Client: The target is a DUF3806 domain-containing protein from Pseudoduganella. Here are the two starting sequences.

Target: MPDFRELPADLVQDVAEYSRLGADFLQLDLDERPKAIIEAITAFIRKLKEEGGTLEEEQIIGIGALIGQQYVRRFGWHWAMVNFDEDGDDDNYFACVLPADNSLSNNPIHWVRETLKNPHSTNILLNFNMVESGVRPTVPNQAMGFY

Starting binder, a nanobody, numbered straight along the chain: QVQLQESGGGLVQAGGSLRLSCAASGGKLKPYAMAWFRQAPGKAREFAAGIRWRSGSTDYEDSVKGRFTISRDNAKNTMYLQMNSLKPEDTAVYYCAAILFYLGYTIRSEDYYNYWGKGTQVTVSS

The predicted pose of the binder on its target:
């Protein structure tokens, strides 16, 4: 059973700065429509994978924060710290975006970090479109992930 | 990419003091946290002291509390470790480390640290 905690106050400020860094890396306008930003990120990642490219840690963090902010902007989702470890005393928390009932989770920094390693990883635009369509689990606090 | 450079190590007699410095360069983000880890001969590397960069909040391993003081100069992107009342058991290689984006409650686990310096030797003679 996942455990949820508020994002620390200093990390809330940092997420906004990271999102700006992500937009700067990709030469994107932060005021662009959320779906257009997700489309641009998807295209960038697809091209990067085709070229066998890699990302530096700052790029991973920036692009991941930028993705997460589009879920906040478009769907009213919120950031939270989530521990998915149900069996142990573990303080391993991930910064995720979730709907108000915490039924779903998106760990966008992790997705960016891992997507270059997995040719079959879920396309973030597909995930965004599925949320937009209204298809989602009805089980509160499950934090079901799509990665 | 972030680079960390330690300085200030050396040989000192027991009861003496040293001040270690760690300069961070090469990154666009300020770190979430920075810390000193140390590795004594034949032992595992262990947390000594850490500081969260924005808040300035600190954490210390019990054996160094009251003797070591961690601080930072945000303008210079430099972390310091003031080590007073040094003991022979403080002899170790001291490593500067940084967390760029942190995901848990503790800054004590080395597994969370993205960047590491090469280390600086501190030797405390009896």
């Amino acid at each position: 059973m996942p455990d949820f905690r508020e994002l620390p106050a200093d990390l809330v400020q940092d997420v906004a700065e990271y999102s700006r860094l992500g937009a700067d890396f990709l030469q994107l306008d932060l005021d662009e429509r959320p779906k257009a930003i997700i489309e641009a990120i998807t295209a960038f990642i697809r091209k990067l994978k085709e070229e066998g490219g890699t990302l530096e840690e700052e790029q991973i963090i920036g692009i991941g924060a930028l993705i997460g902010q589009q879920y906040v902007r478009r769907f009213g989702w919120h950031w939270a710290m989530v521990n998915f470890d149900e069996d142990g005393d573990d303080d391993n928390y991930f910064a995720c975006v979730l709907p108000a009932d915490n039924s779903l989770s998106n760990n966008p920094i992790h997705w960016v970090r891992e997507t270059l390693k997995n040719p079959h990883s879920t396309n973030i635009l597909l995930n965004f479109n599925m949320v937009e369509s209204g298809v989602r689990p009805t089980v509160p606090n499950q934090a079901m992930g799509f990665y | 990419q972030v680079q960390l450079q330690e300085s200030g190590g050396g040989l000192v007699q027991a009861g003496g003091s040293l001040r270690l410095s760690c300069a961070a360069s090469g990154g666009k983000l300020k770190p979430y946290a920075m810390a000193w880890f140390r590795q004594a001969p034949g032992k595992a590397r262990e947390f000594a002291a850490g500081i969260r960069w924005r808040s300035g909040s600190t954490d210390y391993e019990d054996s160094v509390k009251g003797r070591f003081t961690i601080s930072r100069d945000n303008a210079k992107n430099t972390m310091y470790l003031q080590m007073n009342s040094l003991k022979p058991e403080d002899t170790a290689v001291y490593y500067c480390a940084a967390i760029l984006f942190y995901l848990g409650y503790t800054i004590r686990s080395e597994d969370y640290y993205n960047y590491w310096g090469k280390g600086t030797q501190v030797t405390v003679s009896s």

Consultant: Both the structures and the binding effects discussed here are computed by models, not measured in a laboratory.

Client: The first step joins three mutations in CDR3: Y102T+L103I+G104S. What happens to predicted binding?

Consultant: The predicted effect is neutral, so the starting design stays the working design. Neither version has a modelled placement on the target that can be trusted, at these three positions or anywhere else. The contacts therefore can't say why a smaller, polar threonine, a reshaped nonpolar side chain and an added hydroxyl make so little difference.

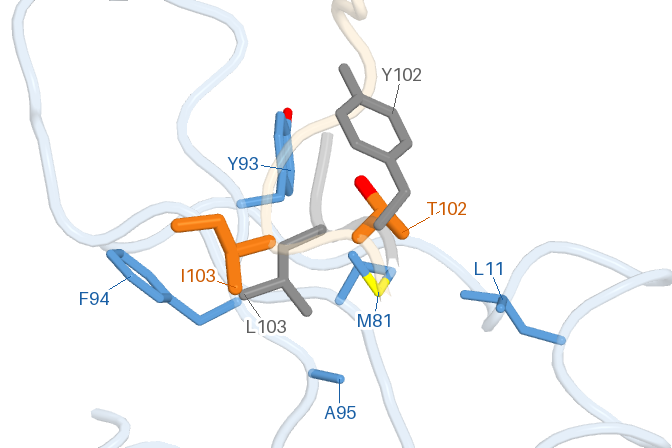
Close-up of Y102T and L103I near the target's L11, M81, Y93, F94 and A95, with old side chains in gray, new ones in orange and target residues in blue. In every panel, a dashed line is a polar contact in that particular model; the text goes by what most predictions agree on, which may be fewer bonds.

Client: The next step is L103R+Y105L, also in CDR3. One mutation brings in a positive charge, and the other trades an aromatic ring for a smaller nonpolar chain. How does the pair do?

Consultant: It comes out ahead in the prediction and becomes the working design. The old residues had no reliable placement. In the new model, the binder's L105 rests against the target's Y93, while R103 makes only slight contact with that same tyrosine. A nonpolar leucine plausibly suits the face of an aromatic ring, but the two mutations arrive together, so neither can claim the gain.

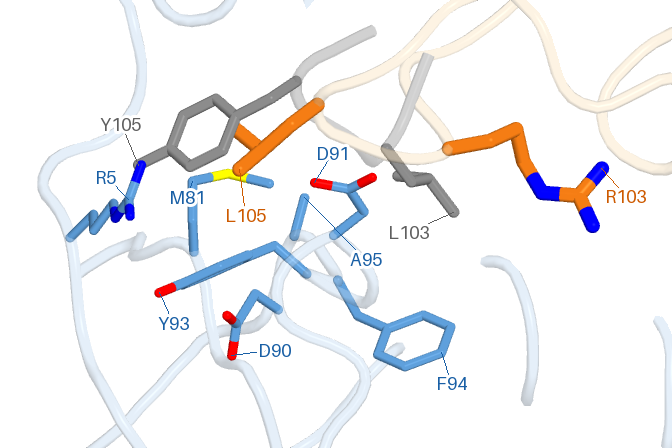
Close-up of L103R and Y105L near the target's R5, M81, D90, D91, Y93, F94 and A95.

Client: Now R103F alone, which swaps the new arginine for a nonpolar aromatic. What does that do?

Consultant: R103F is a poorer predicted binder, and the working design keeps R103. The arginine's light touch on the target's Y93 is replaced by no dependable placement at all. Position 103 seems to favor arginine over phenylalanine, though the contacts don't show why.

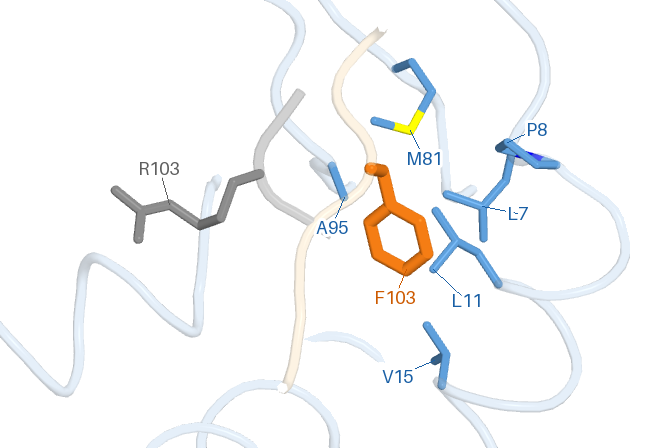
Close-up of R103F, laid onto the earlier design's pose, near the target's L7, P8, L11, V15, M81 and A95.

Client: Next come two neighbors in CDR3, L100F+F101R. One side chain grows, and the other goes from aromatic to charged. Is the pair tolerated?

Consultant: It is predicted to be deleterious, and it is not carried forward. In the working design, L100 sits against the target's E57 and I61, and its backbone hydrogen-bonds to Y18. F101 nestles among Y18, I61, A95 and I109. The mutated pair has no reliable placement. A likely reason is that arginine's charge fits poorly in F101's mostly nonpolar surroundings, but L100F may contribute too.

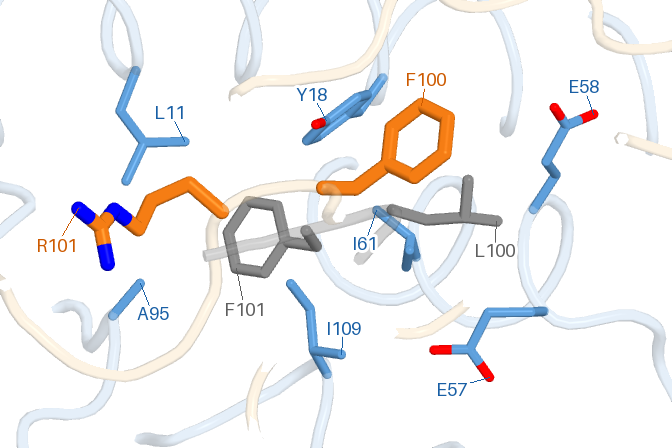
Close-up of L100F and F101R near the target's L11, Y18, E57, E58, I61, A95 and I109.

Client: The following step is Y102L, a single CDR3 mutation that removes a ring and a hydroxyl. How does it fare?

Consultant: It is predicted to be strongly beneficial, and L102 joins the working design. Y102 touched the target's L11 and M81, whereas L102 keeps only L11, a match of two nonpolar side chains. That smaller contact doesn't explain a large gain by itself. Changes in CDR1 may help: K28 now reaches the target's E58, Y32 settles against D10, and L29 moves from E58 to E17.

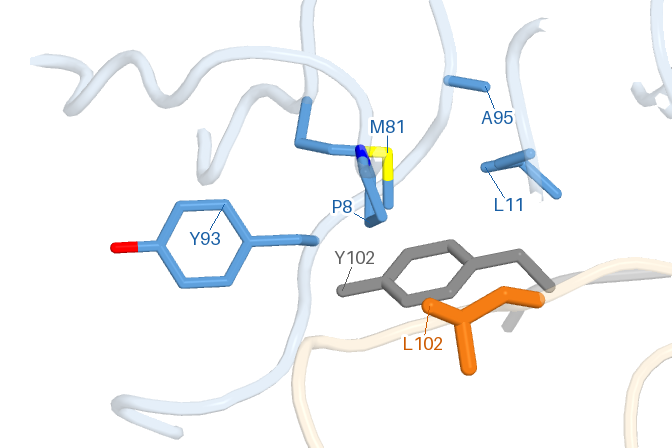
Close-up of Y102L near the target's P8, L11, M81, Y93 and A95.

Client: Then K30Q+W53M, with one mutation in CDR1 and one in CDR2. A charge goes, and so does a large ring. Does binding respond?

Consultant: The predicted effect is about nil, and the working design is unchanged. Neither K30 nor W53 has a steady contact with the target, and neither do Q30 and M53. With nothing to lose or gain directly, a flat result is unsurprising.

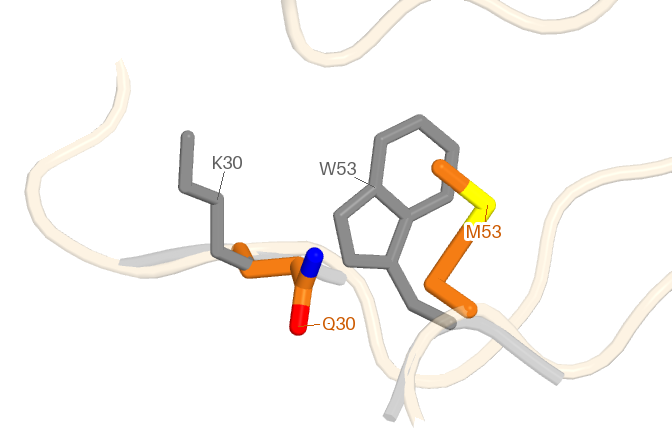
Close-up of K30Q and W53M, with no target residue close enough to be drawn.

Client: F101W+L105Y puts larger aromatic side chains at two CDR3 positions. What is the result?

Consultant: The pair falls far behind in the prediction and is dropped. That may surprise, because the direct contacts look rich. W101 keeps most of F101's nonpolar neighbors and adds the target's W79, losing only D14. Y105 keeps R5, M81 and Y93, adds P8, and its side chain hydrogen-bonds to the backbone of E6. Elsewhere, K28 loses E58 and L100 loses E57. The extra bulk may strain the fit, but the contacts don't settle it, nor which mutation costs more.

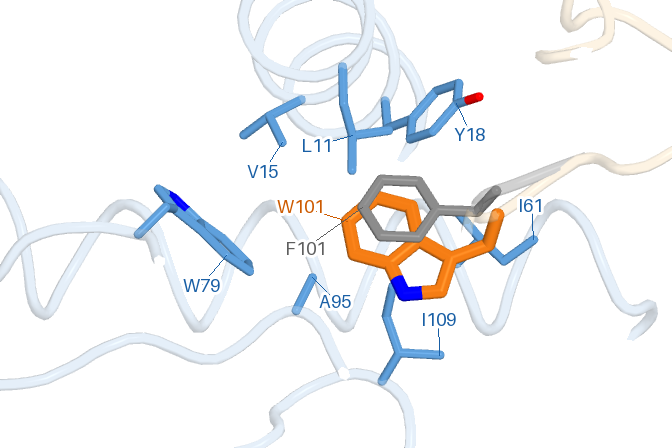
Close-up of F101W near the target's L11, V15, Y18, I61, W79, A95 and I109.

Client: Next, K30Q+W53M returns with a third mutation, Y112H in CDR3. What does the trio do?

Consultant: It is a better predicted binder and becomes the working design, now with Q30, M53 and H112. The first two were neutral as a pair on the same background, so the gain points to Y112H, acting alone or in their company. Y112 hydrogen-bonded to both the backbone and the side chain of the target's D91. H112 keeps the bond to the backbone and rests against D91. Histidine can carry a positive charge, which may suit that acid. Nearby, L105 now shares a backbone-to-backbone hydrogen bond with D90.

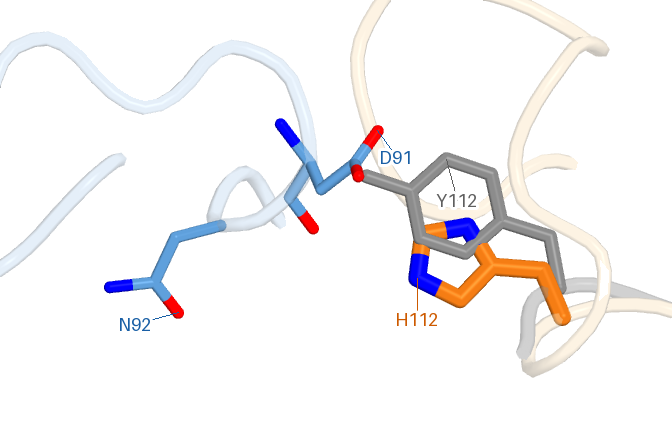
Close-up of Y112H near the target's D91 and N92.

Client: In CDR1, Y32R replaces an aromatic with a positive charge, and the target has acids nearby. Does the charge pay off?

Consultant: The predicted effect is strongly negative, so Y32 stays. The tyrosine hydrogen-bonds to the target's D10 and lies against D10 and L11. R32 gives that up for a salt bridge with D14. In CDR3, F101 also loses V15 and L102 loses L11. The inference is that one new charge pair doesn't repay the lost aromatic contact.

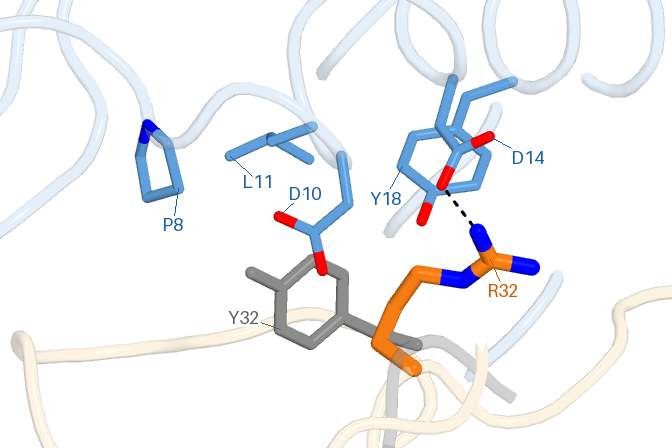
Close-up of Y32R near the target's P8, D10, L11, D14 and Y18.

Client: The next step is L102I+Y115D, both in CDR3. One is a subtle change of shape, and the other introduces an acid. How do they do together?

Consultant: They are expected to reduce affinity greatly, and neither is kept. L102 sits against the target's P8 and L11, while I102 turns up against I109 instead. Y115 only grazes E57, and D115 has no steady contact. Y32 also loses its contacts with D10. A negative charge near E57 is plausibly unwelcome, but the step can't divide the blame.

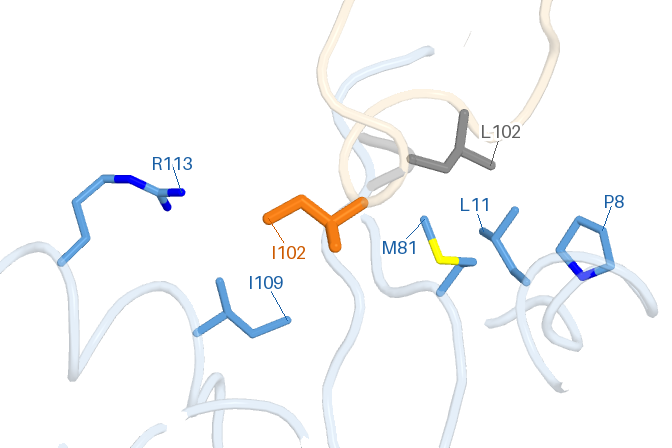
Close-up of L102I near the target's P8, L11, M81, I109 and R113.

Client: F101W comes back, this time with Y115S. What does the prediction say?

Consultant: This pair is a poorer predicted binder, and the working design stands. W101 keeps every target neighbor of F101 and adds W79. S115 loses the faint touch on E57. S55 even gains a hydrogen bond to D10. The listed contacts don't explain the loss, though tryptophan's greater size could be a factor.

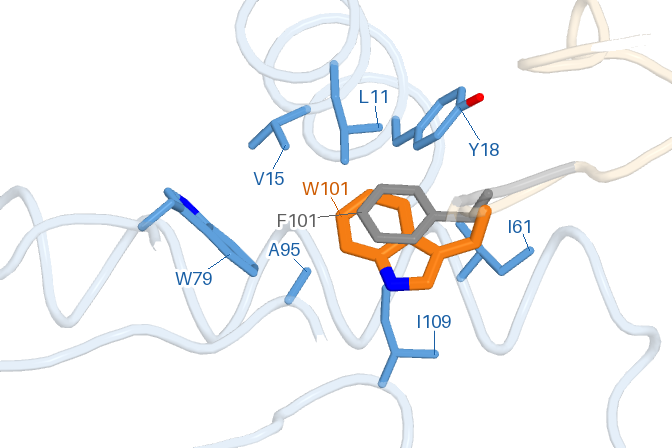
Close-up of F101W near the target's L11, V15, Y18, I61, W79, A95 and I109.

Client: What about S55N in CDR2, which swaps one small polar side chain for a slightly larger one?

Consultant: It is predicted to be neutral, and S55 stays in the working design. Both residues make only marginal contact with the target's D10. Since both are polar and uncharged, the similar result is reasonable.

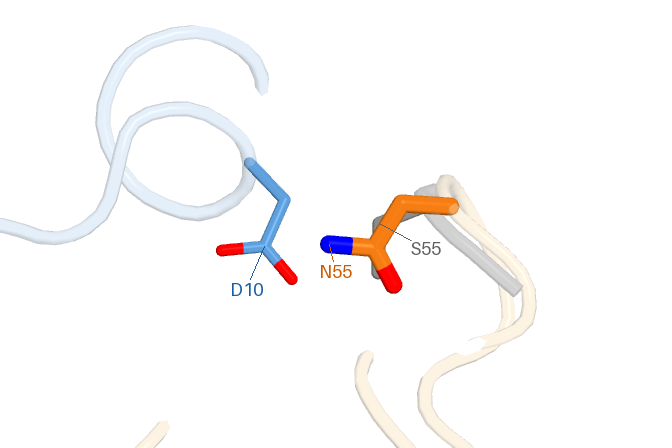
Close-up of S55N near the target's D10.

Client: The following step spans two loops: L29I in CDR1, with L105Y+T106I in CDR3. Where does it land?

Consultant: Far behind in the prediction, so none of the three is carried forward. L29 touches the target's E17, Y18 and L21, and I29 shifts to Y18, E58 and I61. Y105 trades L105's contacts with D90 for P8 and a side-chain hydrogen bond to the backbone of E6. I106 gains contact with D91. Meanwhile Y32 loses D10 and R54 loses Q13. Those losses may matter, but three mutations together leave the cause open.

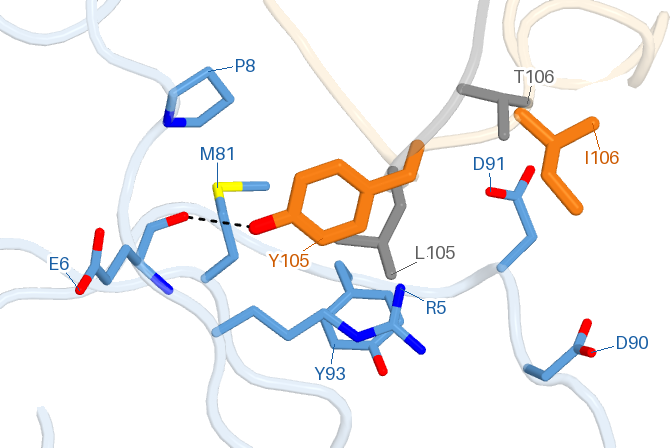
Close-up of L105Y and T106I near the target's R5, E6, P8, M81, D90, D91 and Y93.

Client: Next is L102P+H112N, again in CDR3. What does this pair do?

Consultant: It is predicted to be strongly deleterious, and the working design keeps L102 and H112. P102 still meets the target's L11 but loses P8. N112 loses the hydrogen bond to the backbone of D91 and merely brushes that residue. Asparagine can't take on histidine's positive charge, which may weaken the match to an acid. How the cost splits between the two is unknown.

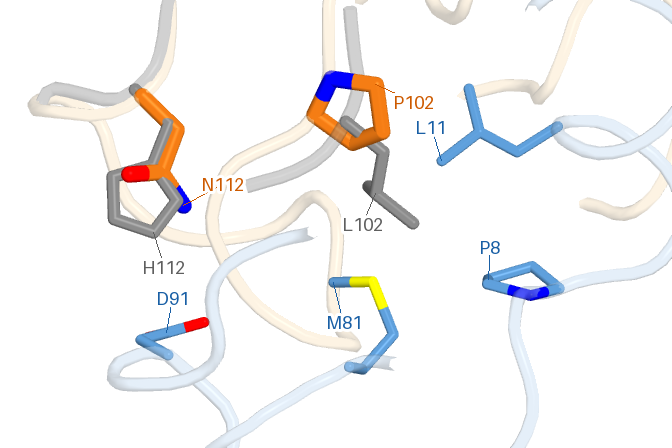
Close-up of L102P and H112N near the target's P8, L11, M81 and D91.

Client: F101I now tests position 101 alone, keeping it nonpolar but removing the ring. Is that enough?

Consultant: No, it is a far poorer predicted binder. F101 touches the target's L11, V15, Y18, I61, A95 and I109, while the I101 version has no placement that can be trusted. Being nonpolar doesn't seem to suffice here. The aromatic ring, or its size, appears to matter.

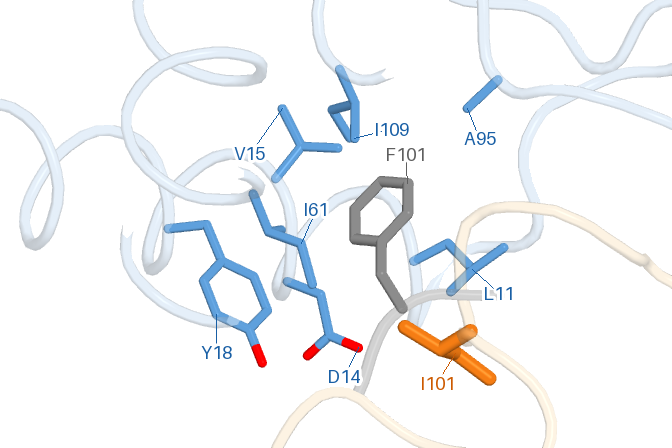
Close-up of F101I near the target's L11, D14, V15, Y18, I61, A95 and I109.

Client: L29V makes a CDR1 side chain slightly smaller. Does the prediction notice?

Consultant: Hardly: the two designs are predicted to bind about equally well, and L29 stays. V29 keeps the contacts with the target's E17, Y18 and L21, along with the backbone hydrogen bond to E58. Both side chains are nonpolar, which fits the unchanged picture.

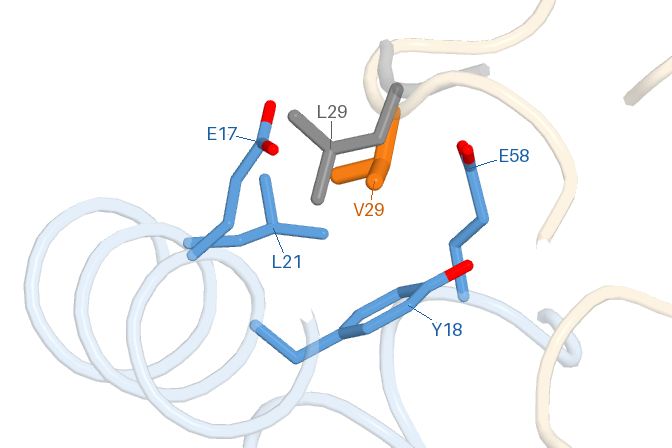
Close-up of L29V near the target's E17, Y18, L21 and E58.

Client: L29D+Y32S+L105R makes three positions polar or charged, two in CDR1 and one in CDR3. How does that go?

Consultant: It is expected to reduce affinity greatly, and the working design is unchanged. D29 keeps L21 but loses the target's E17 and Y18. S32 swaps the D10 contacts for a hydrogen bond to D14. R105 lies close to the target's R5, where like charges should repel, and it loses M81 and D90. H112 also loses D91. The shares of the three can't be separated.

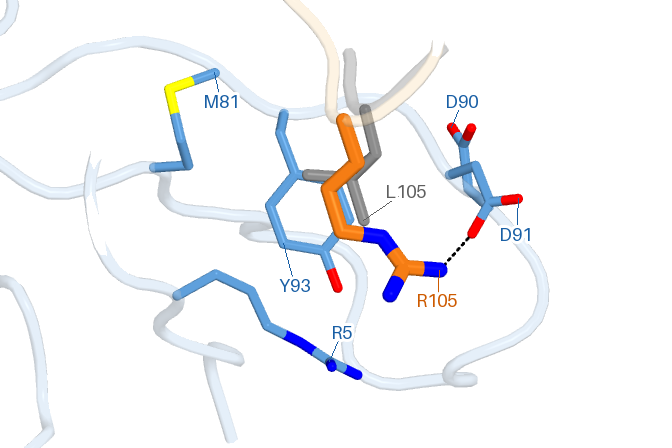
Close-up of L105R near the target's R5, M81, D90, D91 and Y93.

Client: Y32R+L100G revisits position 32 and strips the side chain from position 100. What is predicted?

Consultant: The pair lands far behind, and the working design keeps Y32 and L100. R32 touches the target's L11 but has neither Y32's contacts with D10 nor a salt bridge. G100 only skims Y18 and I61, and loses E57. Y32R was strongly negative alone, so the extra cost of L100G, if any, can't be read. Glycine simply has little to offer a nonpolar neighbor.

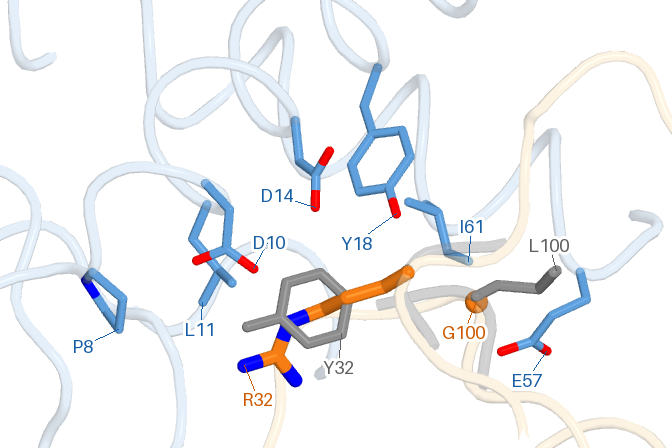
Close-up of Y32R and L100G near the target's P8, D10, L11, D14, Y18, E57 and I61.

Client: Which design is best overall, and what does this target want from a binder?

Consultant: The best predicted binder is the design with K30Q+W53M+Y102L+L103R+Y105L+Y112H, far ahead of the start in the prediction.

Final binder: QVQLQESGGGLVQAGGSLRLSCAASGGKLQPYAMAWFRQAPGKAREFAAGIRMRSGSTDYEDSVKGRFTISRDNAKNTMYLQMNSLKPEDTAVYYCAAILFLRGLTIRSEDHYNYWGKGTQVTVSS

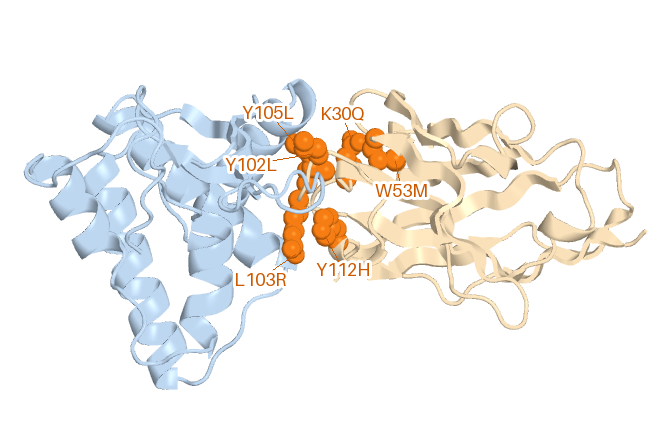
The whole final complex, with the target in pale blue, the binder in pale orange and the side chains that differ from the start as orange spheres.

The predictions favor a nonpolar CDR3 core. Position 101 wants phenylalanine, set among the target's L11, V15, Y18, I61, A95 and I109. Isoleucine alone is far worse, and arginine and tryptophan appear only in losing combinations. Position 102 favors leucine against P8 and L11; replacing tyrosine there gives a large gain, while isoleucine and proline fall behind in company. Leucine also looks best at 105, near M81 and Y93, and at 100, near I61, though the evidence for both comes from combined mutations.

Around that core, polar groups help in particular places. Y32 meets D10 and L11, and arginine is a poor substitute. H112 suits D91. R103 is preferred to phenylalanine. R54, never varied, is modelled in salt bridges with D14 and E17. Position 29 accepts leucine or valine, while 30, 53 and 55 tolerate the changes tried.

What to avoid, as far as the predictions go, is charge in the nonpolar core, a positive charge beside R5 and, more tentatively, acids near E17, E57 and E58. Nor should contacts simply be counted: the tryptophan at 101 and the tyrosine at 105 add some, yet every design carrying them is predicted to do worse.